# Side-chain replacements in an antibody Fv against a YpoC-like protein

The target is a YpoC-like domain-containing protein from Paraliobacillus, possibly a single domain of it. The site is a helical surface near the N-terminus of this sequence, and the binder is an antibody Fv.

Target sequence: MQTDGKMLIEDWKKQSAIIAELFHQKAYQEARVPMEKYTKQFIHTLFILNKKEWLEGEDFLDNIQTFKYKPLNIKERIQYVIEYPHQYHCFIQLNELYKEVEKIYARAEILEKK

Starting Fv: VH: QVQLVQSGAEVKKPGSSVKVSCKASGGIFSDLQISWVRQAPGQGLEWMGWILVRFSVTNYAQKFQGRVIITADESSNTAYMELNSLKSEDTAVYYCAKHLLIVDSEGRLLLLNVLDIWGQGTMVTVSS VL: DIVLTQTPLSLPVSLGDQASISCRSSQSLLDDNGNNELHWYLQKPGQSPKLLIYKASNRASGVPDRFSGSGSGTDFTLKISRVEAEDLGVYFCSQGANGSPLTFGAGTKLELK

In silico complex, binder last:
């Protein structure tokens, strides 16, 4: 689909309040499941944005550092979220990554029209 | 509108297990959070646990931890509660109930800790 | 666990009376957003519970305006301005406070004198 990356971002926006509620209820281990799901989904959005393919399970860290369209400090930030998906500050980080990539999608769409 | 329909009454012997089904219709099953609540004869309501269907994430009351298993099958829109090592004290009506879901103007899903739609209940009798 | 204490346990009424049921919580139910996580259900004989009031004062869909909820923190009240026959049954309060298992009050039976 032409807009697969944007649809993945919209899915995060729809579901993020439920995940925040898991942390608020102190269901930290339960939060790992959606956190891991949406971390993989974020990586997909980044590859789609840069017109690259990623198969889940493949190494990606060297690739994303070379991408034209990416959040600042993406390698360290995504590694942190991957390592600690049960911690609330990693939910905050993932949410910021999604907000940043949404803005980058909008900017990239404008630039590529020209 | 979501509707919840439960499986029929069961008579069980002590030491056995029971698995009660709760079929949902209307709405989107993946968006549901479903709790199980029981009511012993002449007594009040006791929360057992919930499942957040989309992620298959469960949370159990400490009293039932280790004896209860709550699952959901998205292909049949059905949630299940299995209670193991039954005792006569487990004789009760078992309800499934969904958590109140609010969809805001931006499309965000908010699940509240309040039960707005209940199944009809399933009587489970444990006797020797 | 948060304990909810309902009073009275039995409330005899005549049709048309005003009824008032109290629920007291062992801990404050006021959350960080200013919401009271206290809810009310009615269970008619032979039926499953039905939601009446959520977050202390909000009527659920289809609930008549003769039902009202009030209170904050630890003390909550359900009022019925004019009791009708369809209102008879057992009323339960319930709490949904964050980080706690859901719990219910013991119930108040609203019955005819």

Numbering is sequential along each chain. Binder residues are marked VH or VL, and unmarked residues belong to the target. All structures and binding effects described here are computed predictions, and none has been measured.

In the starting model, CDR-H2 lies across the site, with VH L52 against I18 and L22, VH R54 against Q15, VH F55 against P34, K37 and Y38, and VH V57 against E30 and V33. CDR-H3 reaches K14 and I18, and CDR-L3 reaches H24.

## Trial 1: VL N98R

Replacing VL N98 with arginine raises predicted affinity over the starting design. The CDR-L3 asparagine packs against H24 and hydrogen-bonds to it. Arginine gives up that bond but keeps the packing, and also reaches E21 to form a salt bridge. The charge pairing plausibly accounts for the gain, and the replacement is kept.

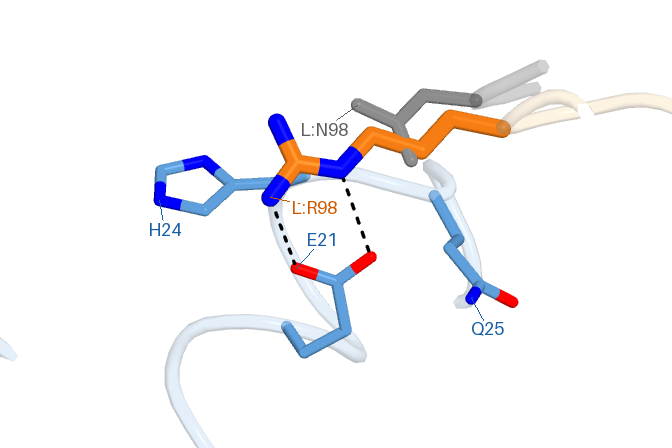
VL N98R near E21, H24 and Q25, with the old side chain gray, the new one orange and target residues blue. The close-ups each come from a single predicted structure, whose polar contacts are dashed; the discussion ignores those that don't recur across predictions.

## Trial 2: VH L109N

With VH L109N added, predicted affinity rises. Both leucine and asparagine at this CDR-H3 position make a backbone-to-backbone hydrogen bond with K14 and lie against K14 and I18, so the contacts do not explain the gain. An amide of similar shape to leucine may be better suited beside a charged lysine. This becomes the best design so far.

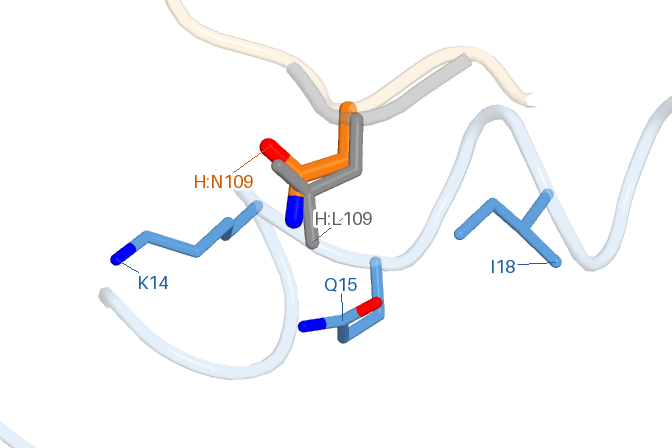
VH L109N beside K14, Q15 and I18.

## Trial 3: VL A97S

VL A97S leaves predicted affinity about the same. Neither side chain at this CDR-L3 position is in sustained contact with the target, so the added hydroxyl has no evident partner there. Alanine stays.

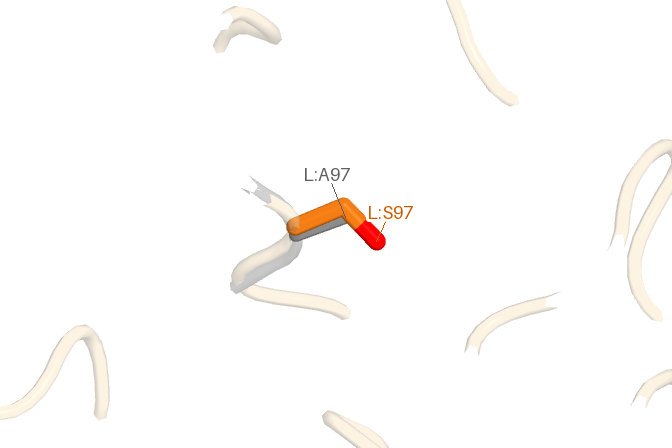
VL A97S, with no target residue close enough to be drawn.

## Trial 4: VH R108K

Exchanging VH R108 for lysine makes little difference to predicted affinity. Both long, positively charged side chains rest against A17, which suggests that this CDR-H3 contact does not need the guanidinium group. Arginine is retained.

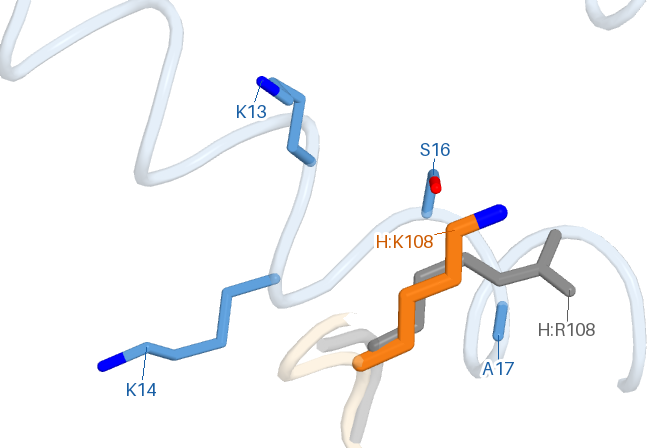
VH R108K near K13, K14, S16 and A17.

## Trial 5: VH R54K

Predicted affinity falls with VH R54K. Lysine preserves the charge and still packs against Q15, leaving no obvious missing contact. The broad, flat end of arginine may fit against the glutamine better. The replacement is dropped.

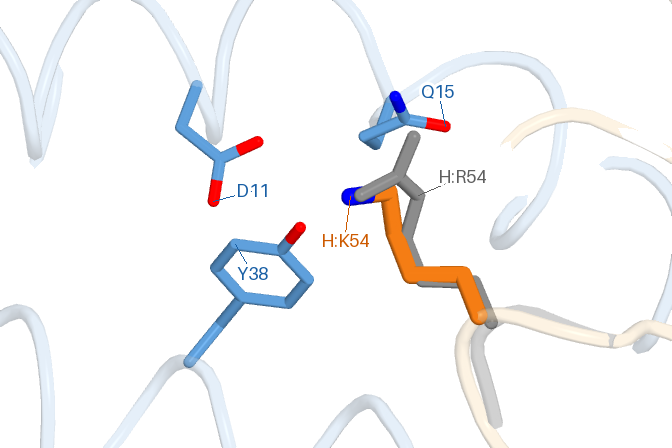
VH R54K near D11, Q15 and Y38.

## Trial 6: VH N109S

VH N109S causes a large fall in predicted affinity. Serine maintains the backbone bond with K14 but no longer packs against K14 or I18, probably because it is too short. A salt bridge that appears between VH D31 and K14 does not compensate, and asparagine stays.

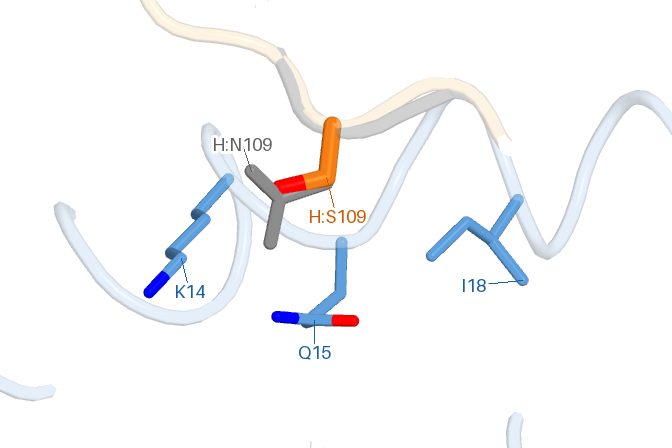
VH N109S beside K14, Q15 and I18.

## Trial 7: VH R108P and VH N109F

When VH R108P and VH N109F are combined, predicted affinity falls sharply. The original pair touches A17, K14 and I18, whereas the variant cannot be placed reliably on the target. Proline could constrain CDR-H3 and phenylalanine could crowd the helix, but their effects are not separated here. Neither is kept.

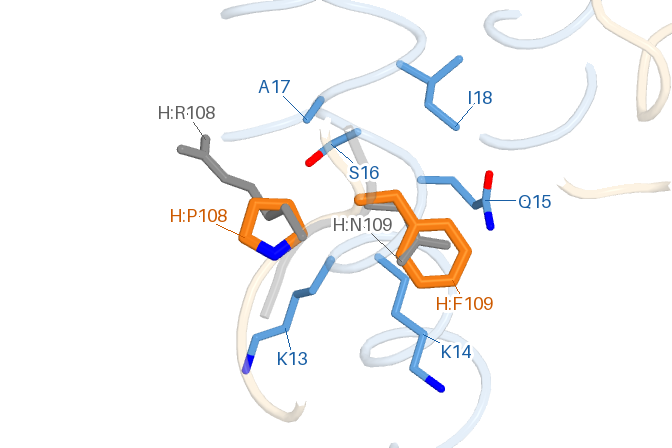
VH R108P and VH N109F along K13 to I18.

## Trial 8: VH F55V and VH L111T

Predicted affinity falls steeply with VH F55V and VH L111T together. The binding arrangement becomes uncertain, so no new contacts can be assigned. Valine removes the ring that covers P34, K37 and Y38, while threonine puts a shorter, polar side chain where leucine meets I18. Either loss of nonpolar surface could be responsible, and both replacements are discarded.

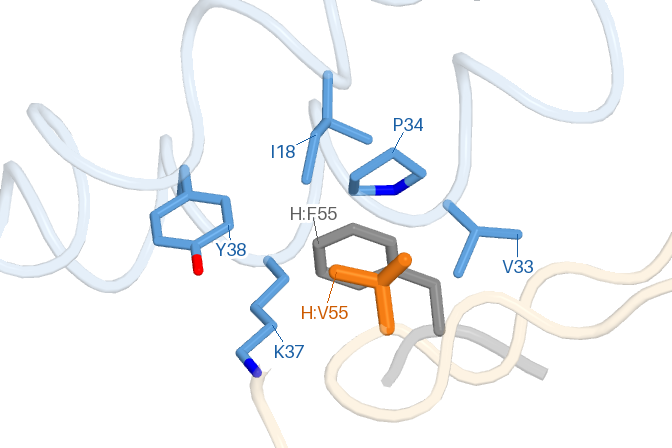
VH F55V near I18, V33, P34, K37 and Y38.

## Trial 9: VH N109T

VH N109T lowers predicted affinity by a wide margin. Threonine keeps the backbone bond and the contact with I18 but loses the packing against K14. Like serine, it is shorter than asparagine or leucine, suggesting that reach matters here and polarity alone is insufficient. The best design so far is unchanged.

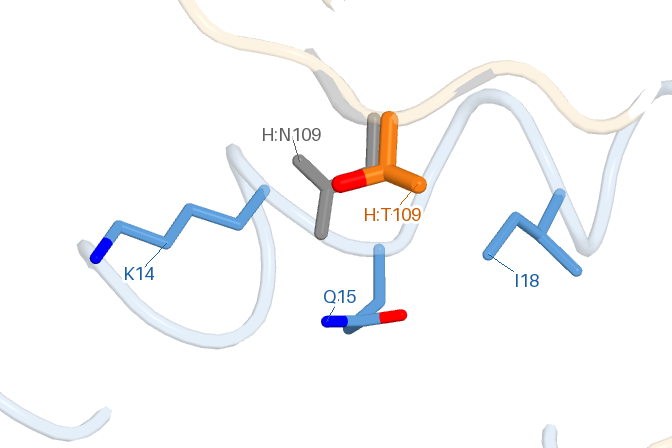
VH N109T beside K14, Q15 and I18.

## Trial 10: VH R108W and VH N109T

Pairing VH R108W with VH N109T brings a large fall in predicted affinity. The model no longer settles on a dependable orientation, leaving the earlier contacts with A17, K14 and I18 in doubt. Threonine is already costly alone, but still allows a defined complex, so the bulky tryptophan may add to the disruption. The pair is dropped.

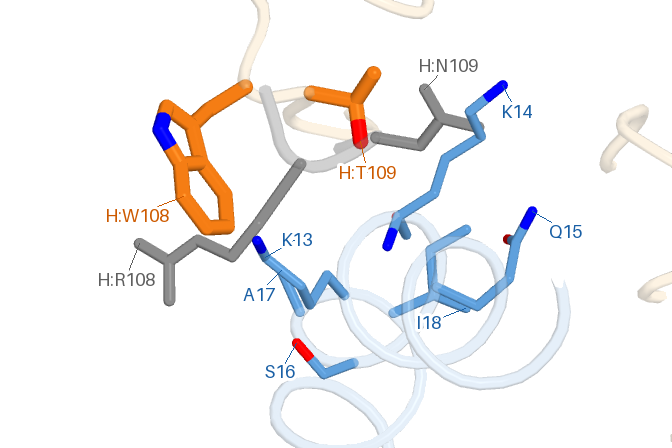
VH R108W and VH N109T along K13 to I18, with the variant laid onto the earlier design's pose.

## Trial 11: VH L110I and VL D32Q

With VH L110I and VL D32Q, predicted affinity rises. Isoleucine in CDR-H3 only grazes A17, as leucine does. In CDR-L1, the aspartate has no lasting target contact, but the longer, neutral glutamine hydrogen-bonds to H24. Meanwhile, VL R98 loses its salt bridge with E21 and its packing against H24. The new bond is a possible source of the gain, although neither replacement is tested alone. Both are carried forward.

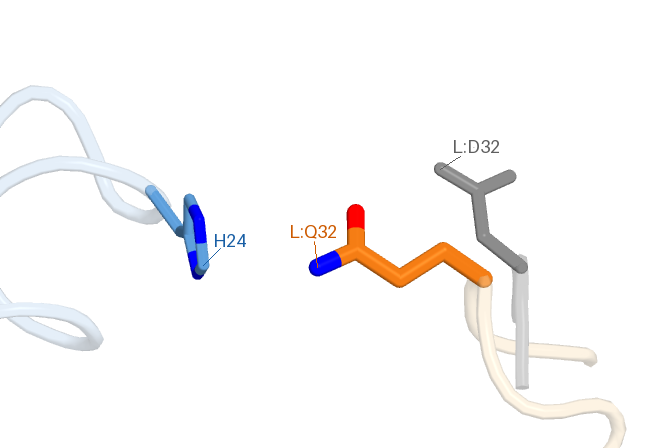
VL D32Q beside H24.

## Trial 12: VH R54G and VH F55Y

Predicted affinity falls far below that of the best design so far with VH R54G and VH F55Y. Glycine gives up the packing against Q15 and may loosen CDR-H2. Tyrosine preserves the ring contacts with P34, K37 and Y38 and adds a hydrogen bond to Q15. Losing arginine is a plausible cause, given the result with lysine, but tyrosine may also contribute. Neither is adopted.

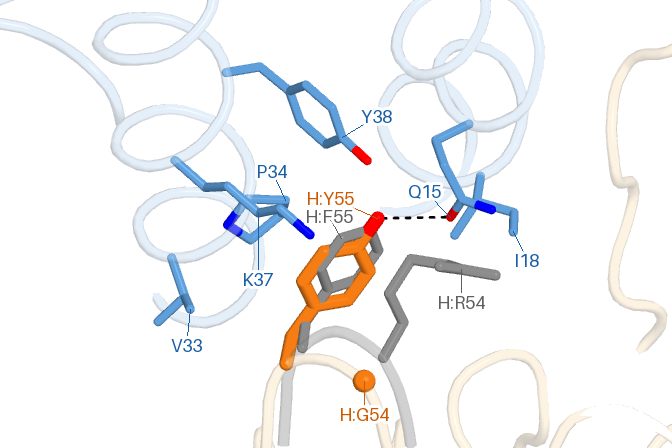
VH R54G and VH F55Y near Q15, I18, P34, K37 and Y38.

## Trial 13: VH D31T and VL G99Q

Together, VH D31T and VL G99Q produce a steep fall in predicted affinity. Threonine in CDR-H1 loses the aspartate's faint contact with Q15. In CDR-L3, where glycine only brushes Q25, glutamine packs against K26 and hydrogen-bonds to it. VL R98 regains its contacts with E21 and H24, but VL Q32 loses its bond to H24. This reshuffling does not clearly explain so large a fall, and the pair is set aside.

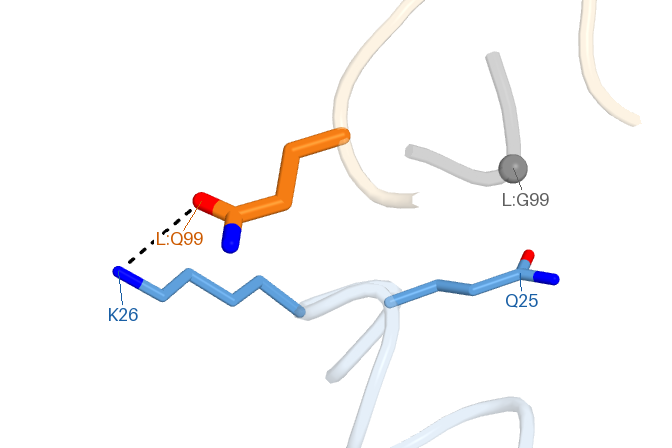
VL G99Q near Q25 and K26, with the old binder laid onto the new pose.

## Trial 14: VH D31P

For VH D31P, predicted affinity falls sharply. Proline trades the light touch on Q15 for packing against I18, while VH R54 gains a salt bridge with D11 and VH N109 a hydrogen bond to Q15. These additions do not account for the result. Like threonine in trial 13, proline removes a negative charge near K14, which may matter, and it could also strain CDR-H1. Aspartate stays.

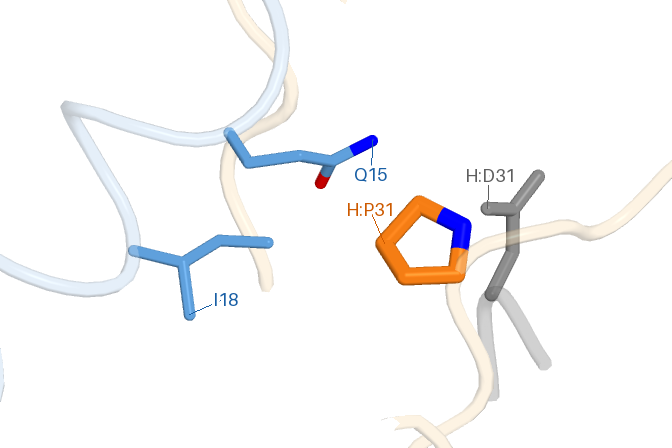
VH D31P near Q15 and I18.

## Trial 15: VH W50P and VH R108P

The combination of VH W50P and VH R108P lowers predicted affinity. The first replacement removes a marginal CDR-H2 contact with L22, and the second preserves packing against A17. VH D104 and VH G107 gain backbone hydrogen bonds to K14, and VL R98 packs against E21. However, VH V57 leaves V33 and VL Q32 loses its bond to H24. The prolines may reshape their loops, with the share of each unknown. Neither is kept.

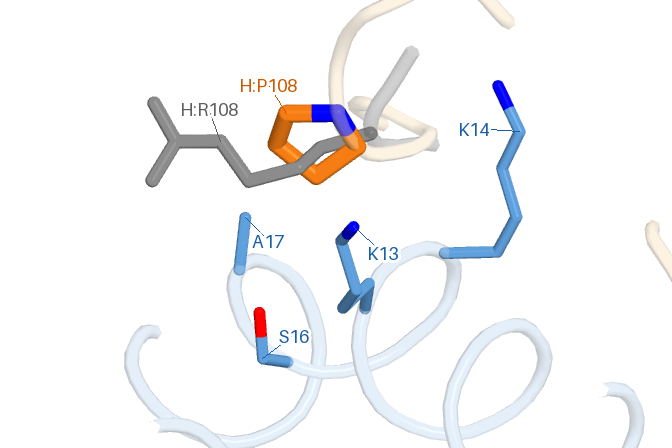
VH R108P near K13, K14, S16 and A17.

## Trial 16: VH L52T

Predicted affinity falls with VH L52T. Leucine covers both I18 and L22, whereas threonine only skims I18. VH F55 picks up a contact with I19, but VH V57 loses V33. A small polar side chain appears to fill this hydrophobic patch poorly, so leucine is retained.

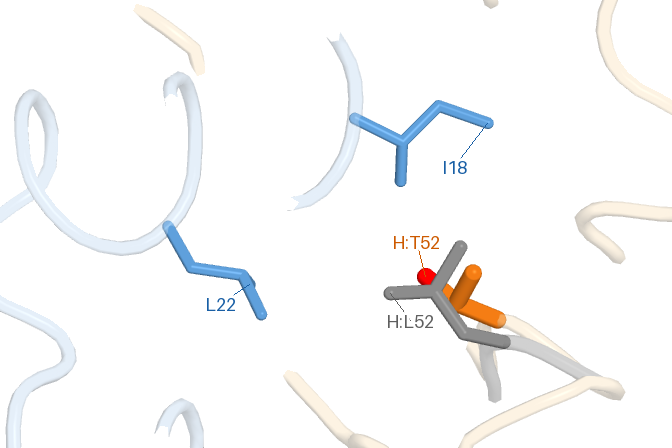
VH L52T beside I18 and L22.

## The final design and what the target favors

The best design overall comes from trial 11. It carries VH L109N, VH L110I, VL D32Q and VL N98R, and its predicted affinity is far above that of the start, with a confidently modelled interface.

Final Fv: VH: QVQLVQSGAEVKKPGSSVKVSCKASGGIFSDLQISWVRQAPGQGLEWMGWILVRFSVTNYAQKFQGRVIITADESSNTAYMELNSLKSEDTAVYYCAKHLLIVDSEGRNILLNVLDIWGQGTMVTVSS VL: DIVLTQTPLSLPVSLGDQASISCRSSQSLLDQNGNNELHWYLQKPGQSPKLLIYKASNRASGVPDRFSGSGSGTDFTLKISRVEAEDLGVYFCSQGARGSPLTFGAGTKLELK

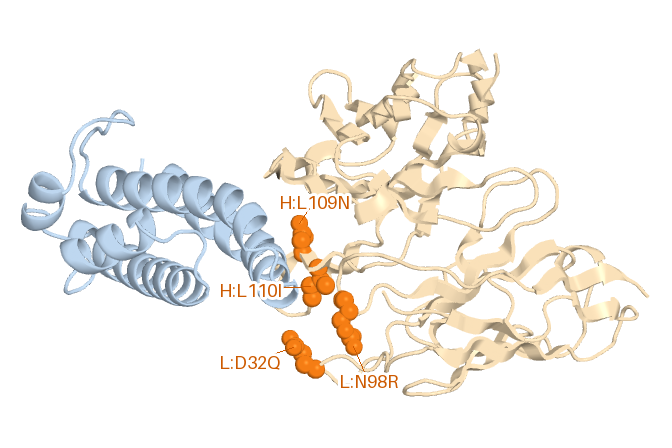
The final complex, with the target pale blue, the binder pale orange and side chains that differ from the start as orange spheres.

The predictions favor a nonpolar core, with VH L52 over I18 and L22, VH L111 on I18, the VH F55 ring over P34, K37 and Y38, and VH V57 against E30 and V33. Of these, only VH L52 is tested alone, and VH V57 is never varied.

Around that core, they favor arginine at VH 54 against Q15, and either arginine or lysine at VH 108 against A17. Asparagine is the best residue tried at VH 109, although its only clear contact in the final model is the backbone bond with K14. H24 takes a hydrogen bond from VL Q32, which is introduced together with VH I110. Arginine at VL 98 helps when first added, but its salt bridge with E21 does not persist.

The predictions argue against serine or threonine at VH 109, threonine at VH 52 and lysine at VH 54. Every variant that introduces proline or replaces VH D31 also fares worse, though most carry a second replacement. Added polar contacts alone are a poor guide, since several variants gain them while predicted affinity falls.